Mutational analysis of a minibinder against a Brucellaceae Sel1 repeat-containing protein

The binding site on this Sel1 repeat-containing protein from Brucellaceae poses a problem of mixed chemistry. Its helices and loops expose leucine, isoleucine, valine and methionine among charged and polar side chains, so a binder must cover a hydrophobic surface while accommodating its polar neighbors. All structures and effects described here are computed predictions, and none has been checked by experiment.

Target sequence: MVQSQSLLQRDKPATQDRILLELGLKYAIGRDCEIDVVEAHKWLNIAAIRGNQKAARMRNQVAATMSKSELAAALRGARDWMNAH

Starting binder sequence: MSLKEKLEKIQEDFFEALDKLKNVSEKDKEKAKKELKGVLEKIGNENLPPKEQRKLIEDYAERVYEKNAEVMSDKDEEIVLLAMLRAILILAQ

Here is the predicted structure of the unmutated complex.
């Protein structure tokens, strides 16, 4: 192939929910950062609320690894972000 | 979970995901399974740092996508992405 897209960047041209999905995935797998499940869940959840079903499924996988306190922090962070924007 | 137990679960989950790929031939599914076994053996035998373990899983998932991109549906790609994410989360536990 002369050119191909990465699996991690296969999504269609940028919408805000796709950008949020990619940010959440970055934190979930630790790409160029430390793994941070709270940040991952927060951004994937915001994308899911905006209608991205892939983000919802990814969010659920991340949530399954999280403590109750981590989940509460992620939910609070998502609410705070959505209320300010 | 011990590393051995994590790798066994990762293999089980990824094989299940590969079997769900609708547009990938059985021959190509078997090649992907053999390659995964090799990757997991490397992780189990070489005492790699966690970041390198995750990179091997990420690179494996990318190779599955690259080798099959022309036939994979959007659903097939999501299946592989979710399997990769699950594997990385298991390793991080």
């Amino acid at each position: 192939m002369v050119q191909s897209q990465s699996l991690l960047q296969r999504d269609k041209p940028a919408t805000q929910d796709r950008i949020l999905l990619e940010l959440g995935l970055k934190y979930a797998i630790g790409r160029d950062c430390e793994i941070d499940v709270v940040e991952a869940h927060k951004w994937l959840n915001i994308a899911a609320i905006r209608g991205n079903q892939k983000a919802a499924r990814m969010r659920n996988q991340v949530a399954a690894t999280m403590s109750k306190s981590e989940l509460a922090a992620a939910l609070r962070g998502a609410r705070d972000w959505m209320n300010a924007h | 979970m011990s590393l051995k137990e994590k790798l066994e679960k990762i293999q089980e989950d990824f094989f299940e995901a590969l079997d769900k790929l609708k547009n990938v031939s059985e021959k190509d599914k078997e090649k992907a399974k053999k390659e995964l076994k090799g990757v997991l053996e490397k992780i189990g035998n070489e005492n790699l740092p966690p970041k390198e373990q995750r990179k091997l899983i990420e690179d494996y998932a990318e190779r599955v996508y690259e080798k099959n991109a022309e036939v994979m549906s959007d659903k097939d790609e999501e299946i592989v992405l979710l399997a990769m994410l699950r594997a990385i989360l298991i390793l991080a536990q």

The 93-residue binder meets the target through its third and fourth helices. Every mutation is in the binder, and each round is compared with the reference, the best design up to that point.

Round 1. Ala69Lys with Arg86Lys is predicted to strengthen binding. Loop position 69 makes no steady target contact with either side chain. In helix 4, Lys86 keeps both the positive charge of the arginine and its backbone-mediated hydrogen bond with target Gln61. These contacts do not explain the gain, and neither mutation can be credited alone. Both enter the reference.

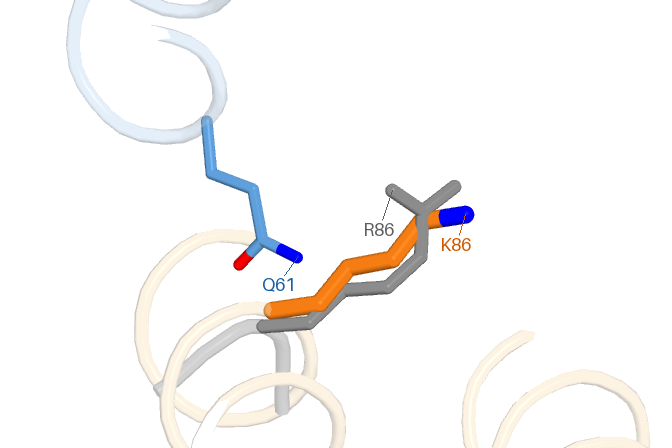
Arg86Lys beside target Gln61, with the old side chain in gray, the new one in orange and target residues in blue. Here and below, any dashes link polar atoms that lie close in one sampled model; the text follows the consensus of the predictions, so the two can differ.

Round 2. Glu58Phe is predicted to weaken binding. In the reference, this helix 3 glutamate only grazes target Ile29. The phenylalanine rests against target Leu8, Ile29 and Arg31, and binder Glu62 gains contact with target Ser6, yet the extra packing brings no benefit. A possible reason is the loss of an acid near Arg31, with which Glu58 forms a salt bridge in the starting model. The glutamate stays.

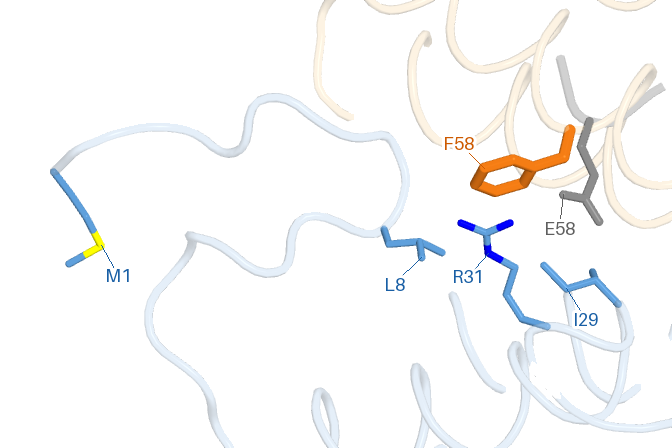
Glu58Phe with target Met1, Leu8, Ile29 and Arg31.

Round 3. Glu66Gln with Leu89Glu gives a large predicted loss, and the binder can no longer be placed with confidence. Glu66 in helix 3 hardly reaches target Gln5, whereas Leu89 in helix 4 lies against target Gln61, Val62 and Thr65. Putting a carboxylate on that uncharged, partly hydrophobic patch is the likelier cause, although the mutations are not separated. Neither is kept.

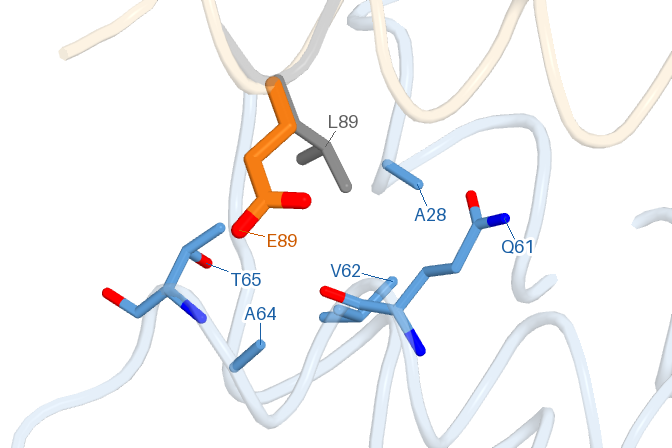
Leu89Glu, overlaid on the reference pose, with target Ala28, Gln61, Val62, Ala64 and Thr65.

Round 4. For Glu66Ile with Gln93Asn, the predicted effect is negative. Before and after, position 66 only brushes target Gln5, and the C-terminal position 93 only brushes target Thr65. Binder Glu62 gains contact with target Ser6, but nothing in the contacts accounts for the decline. The reference is unchanged.

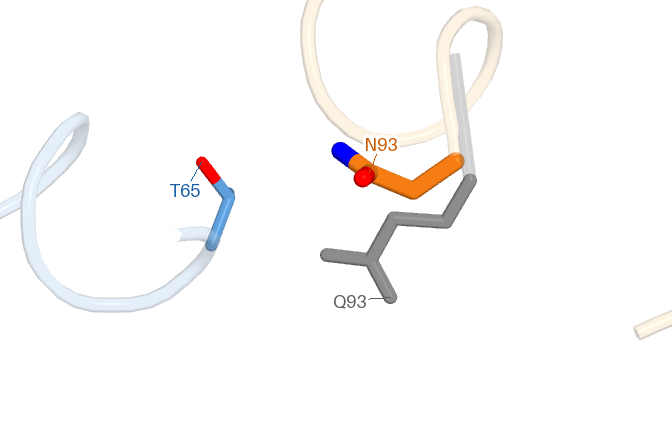
Gln93Asn near target Thr65.

Round 5. Leu81Glu is predicted to boost binding. The helix 4 leucine makes only glancing contact with target Leu25, Lys54 and Met58, while the glutamate forms a salt bridge with that lysine. The gain probably comes from exchanging a poorly engaged hydrophobic group for a complementary charge. Glu81 joins the reference.

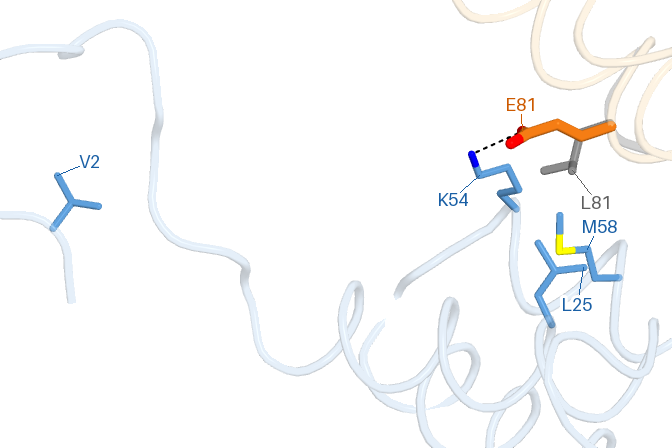
Leu81Glu with target Val2, Leu25, Lys54 and Met58.

Round 6. Lys22Glu leaves predicted binding essentially unchanged. Neither side chain at this loop position has a lasting contact with the target, which is consistent with a charge reversal mattering so little. Lys22 is retained.

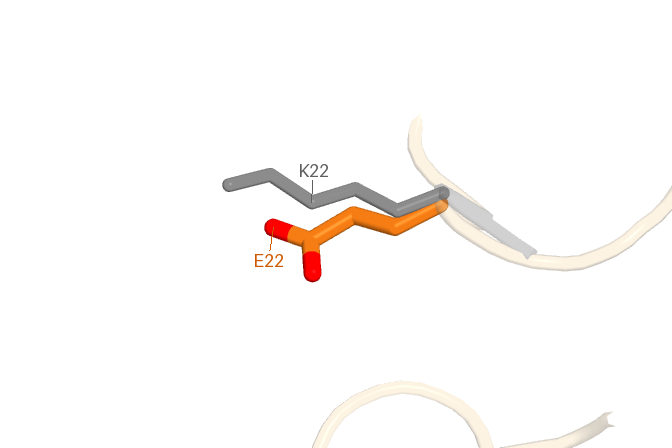
Lys22Glu, with the earlier binder overlaid on the new pose and no target residue near enough to draw.

Round 7. Glu81Trp with Ile88Gln is predicted to diminish binding sharply, and no reliable binding mode emerges. Tryptophan cannot make the salt bridge from Glu81 to target Lys54, and glutamine puts a polar amide where Ile88, also in helix 4, rests on target Ile29. Either mismatch could be responsible. Both mutations are dropped.

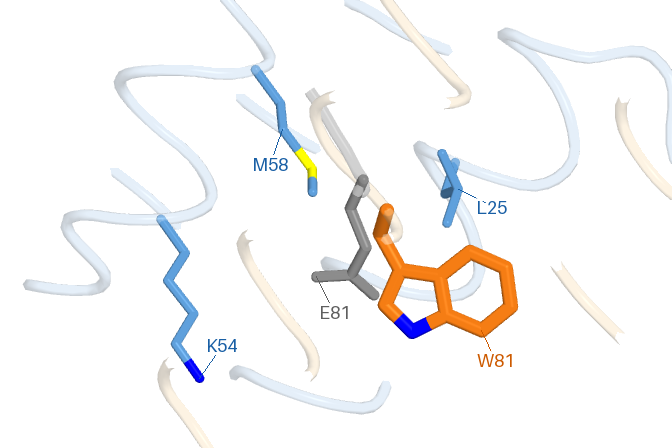
Glu81Trp with target Leu25, Lys54 and Met58.

Round 8. The variant carrying Lys86Pro and Gln93Ala is far inferior by the score. Pro86 touches target Gln61 but lacks the backbone-mediated hydrogen bond seen with lysine, and binder Leu89 loses its own contact with Gln61. Ala93 gives up only a marginal contact with target Thr65. Proline has no backbone NH and tends to distort helices, which makes it the stronger suspect. The reference stands.

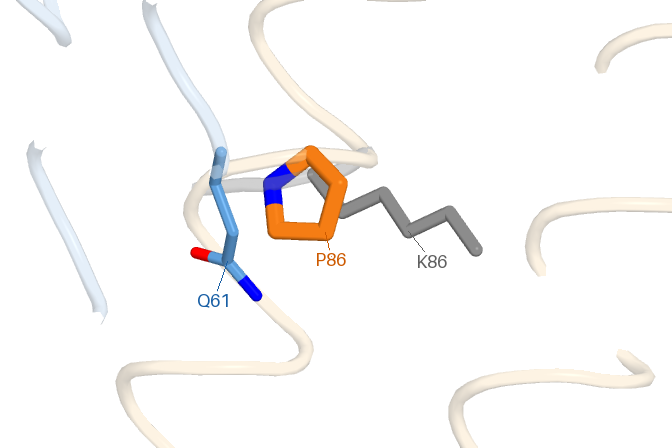
Lys86Pro beside target Gln61.

Round 9. A large predicted loss follows Leu82Met with Leu85Gln, and the binder's position becomes uncertain. Both leucines sit on the binding face of helix 4, Leu82 against target Arg57, Met58 and Gln61, and Leu85 against target Ala28, Met58 and Gln61. Methionine preserves hydrophobic character, so the polar glutamine in this closely packed region is the more plausible cause. The pair is discarded.

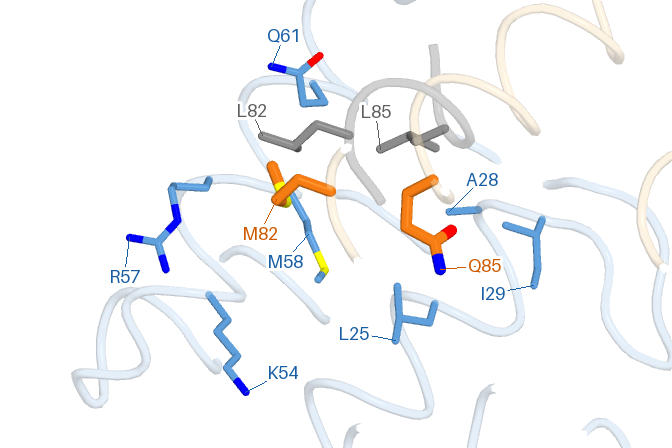
Leu82Met and Leu85Gln with target Leu25, Ala28, Ile29, Lys54, Arg57, Met58 and Gln61.

Round 10. Glu78Lys with Leu89Ile is predicted to weaken binding severely, leaving no dependable model of the complex. Glu78 in helix 4 lies against target Lys54 and forms a salt bridge with target Arg57, so a lysine here would face like charges. Isoleucine keeps position 89 hydrophobic, but its branch near the backbone may fit target Val62 and Thr65 less well. Repulsion is the simpler explanation, though it is not isolated. Neither mutation carries forward.

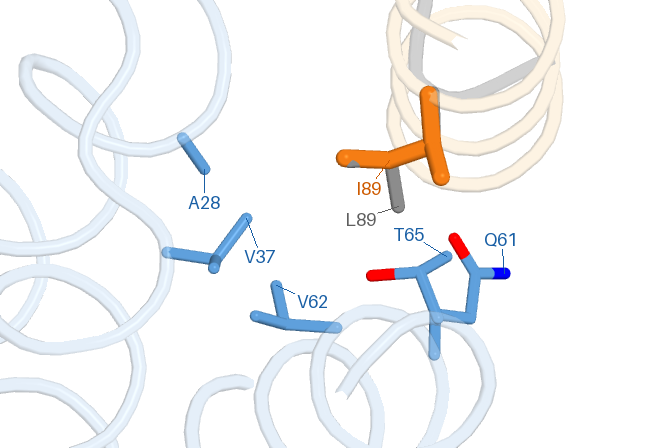
Leu89Ile, overlaid on the reference pose, with target Ala28, Val37, Gln61, Val62 and Thr65.

Round 11. With Arg54Lys and Leu89Phe, the predicted effect is strongly negative, and the binder again lacks a well-defined placement. Binder Arg54 in helix 3 leans on target Ile35, and lysine keeps its charge but may offer less surface. Phenylalanine may be too bulky for the space Leu89 occupies against target Gln61, Val62 and Thr65. Together with rounds 3 and 10, this suggests a preference for leucine at 89, although each replacement has a companion mutation. Both original residues stay.

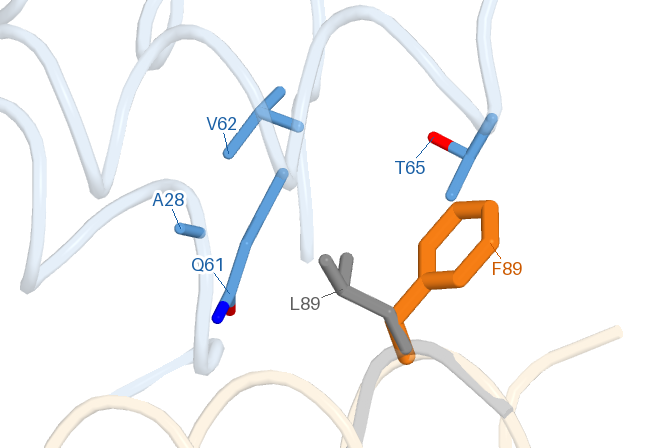
Leu89Phe, overlaid on the reference pose, with target Ala28, Gln61, Val62 and Thr65.

Round 12. Glu81Ile is predicted to diminish binding greatly. The isoleucine gains hydrophobic contact with target Leu7 and Met58 but forfeits the salt bridge to target Lys54. Since leucine also scores below glutamate here, the position appears to reward charge pairing more than nonpolar packing. The lower helix propensity of isoleucine may add to the cost. Glu81 remains.

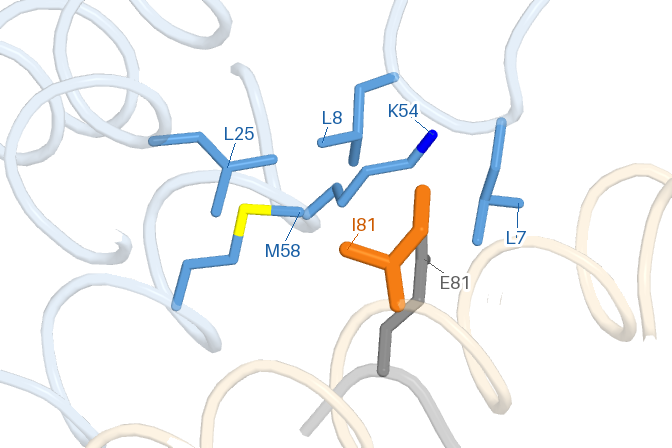
Glu81Ile with target Leu7, Leu8, Leu25, Lys54 and Met58.

Round 13. Arg54Tyr with Leu82Met yields a predicted gain. Binder Tyr54 lies on target Ile35 as the arginine does, and an uncharged ring may suit that hydrophobic partner better. Met82 still packs against target Arg57, Met58 and Gln61, though without the leucine's backbone-mediated hydrogen bond to Gln61. Binder Lys86 now packs against that glutamine, while Leu85 and Leu89 lose touch with it. The gain cannot be assigned to either mutation, but the tolerance of Met82 points further to Leu85Gln as the problem in round 9. Both mutations enter the reference.

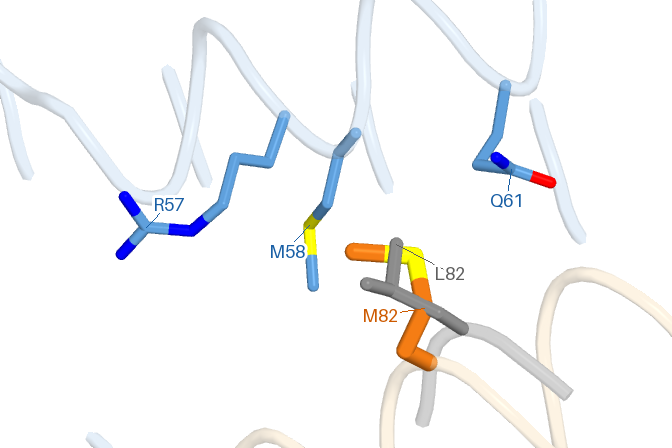
Leu82Met with target Arg57, Met58 and Gln61.

Round 14. Val80Tyr with Lys86Asn is much inferior by the score. Position 80 in helix 4 has no steady target contact either way. Asn86 replaces the lysine's packing on target Gln61 with a hydrogen bond, the binder shifts on the target, and binder Leu89 regains contact with Gln61. Asparagine, like proline in round 8, is short and poorly suited to a helix, but the larger tyrosine could also disturb the binder's own fold. Neither is adopted.

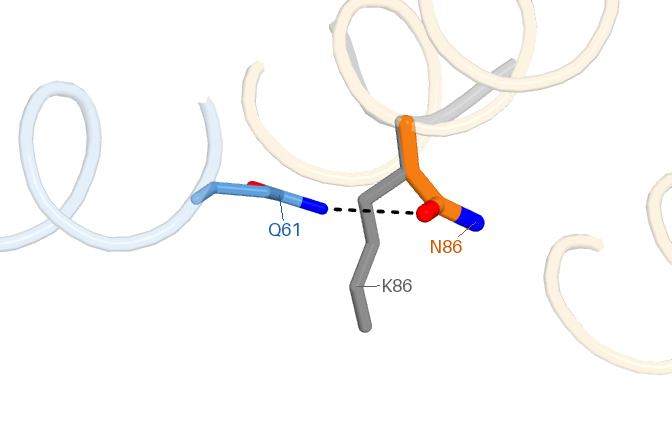
Lys86Asn beside target Gln61.

Round 15. Glu77Ile with Met82Lys produces a large predicted loss, with no trustworthy arrangement of the complex. Glu77 in helix 4 does not steadily engage the target. Lysine at 82 would bring a positive charge next to target Arg57 and onto the nonpolar Met58, a site that accepts both leucine and methionine, so it is the more probable cause. The reference is retained.

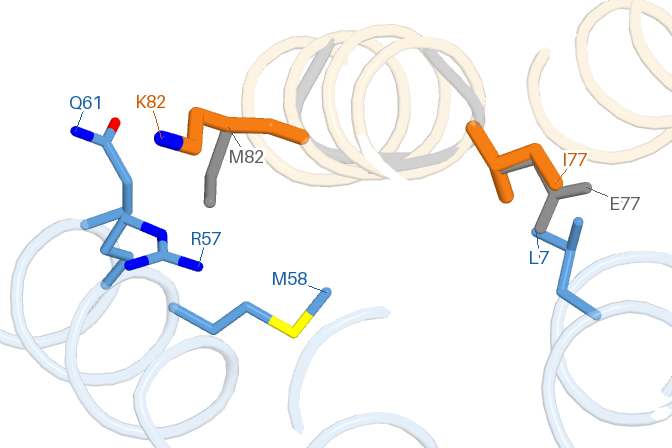
Met82Lys and Glu77Ile, overlaid on the reference pose, with target Leu7, Arg57, Met58 and Gln61.

Round 16. Glu77Met with Glu78Trp is predicted to weaken binding substantially, and the binding mode is left unresolved. Tryptophan cannot reproduce the salt bridge from Glu78 to target Arg57, and it adds bulk beside target Lys54. As in round 10, the loss coincides with removal of this acid. Glu77 makes no steady contact, but it is also replaced in round 15, so a role for it cannot be excluded. Both glutamates stay.

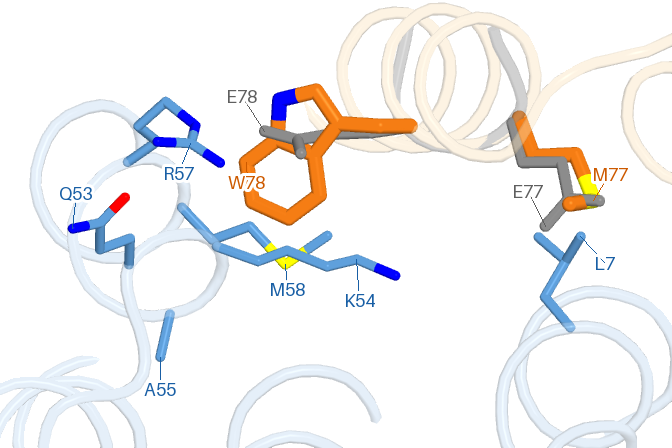
Glu78Trp and Glu77Met, overlaid on the reference pose, with target Leu7, Gln53, Lys54, Ala55, Arg57 and Met58.

The best design overall is that of round 13, which carries Arg54Tyr, Ala69Lys, Leu81Glu, Leu82Met and Arg86Lys. It is far superior to the starting binder by the score, and its interface is predicted with confidence.

Final binder sequence: MSLKEKLEKIQEDFFEALDKLKNVSEKDKEKAKKELKGVLEKIGNENLPPKEQYKLIEDYAERVYEKNKEVMSDKDEEIVEMAMLKAILILAQ

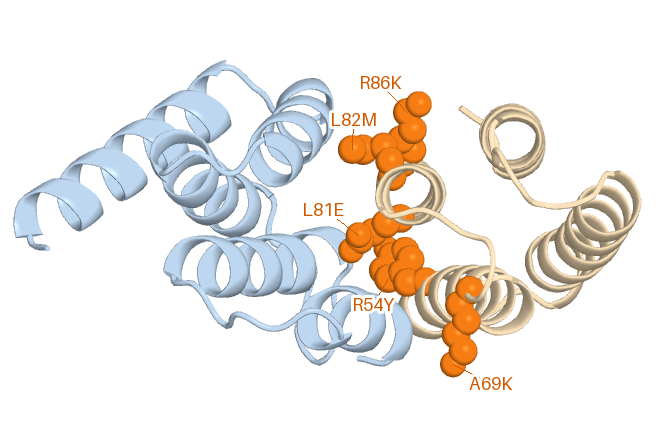
The final complex, with the target in pale blue, the binder in pale orange and the side chains that differ from the start as orange spheres.

For this target, the predictions favor a hydrophobic face on helix 4, bordered by complementary charges. Binder Met82 and Leu85 cover target Met58, Met84 and Ile88 cover target Ile29, and Leu89 covers target Val62 and Thr65. A long, helix-compatible side chain such as lysine suits position 86, beside target Gln61. Acids are preferred at binder positions 78 and 81, facing target Arg57 and Lys54 respectively, with the clearest evidence at 81. On helix 3, binder Glu58 pairs with target Arg31, Lys51 pairs with target Glu34, and Tyr54 covers target Ile35. Binder Lys69 ends up near the like charge of target Arg10, so it should not be read as a favorable contact.

The predictions disfavor trading the interface acids for hydrophobic residues, even when packing increases. Less directly, because the evidence comes from paired mutations, they also argue against a positive charge at 78 or 82, polar groups at 85 or 88, proline or asparagine at 86, and a change of charge or shape at 89.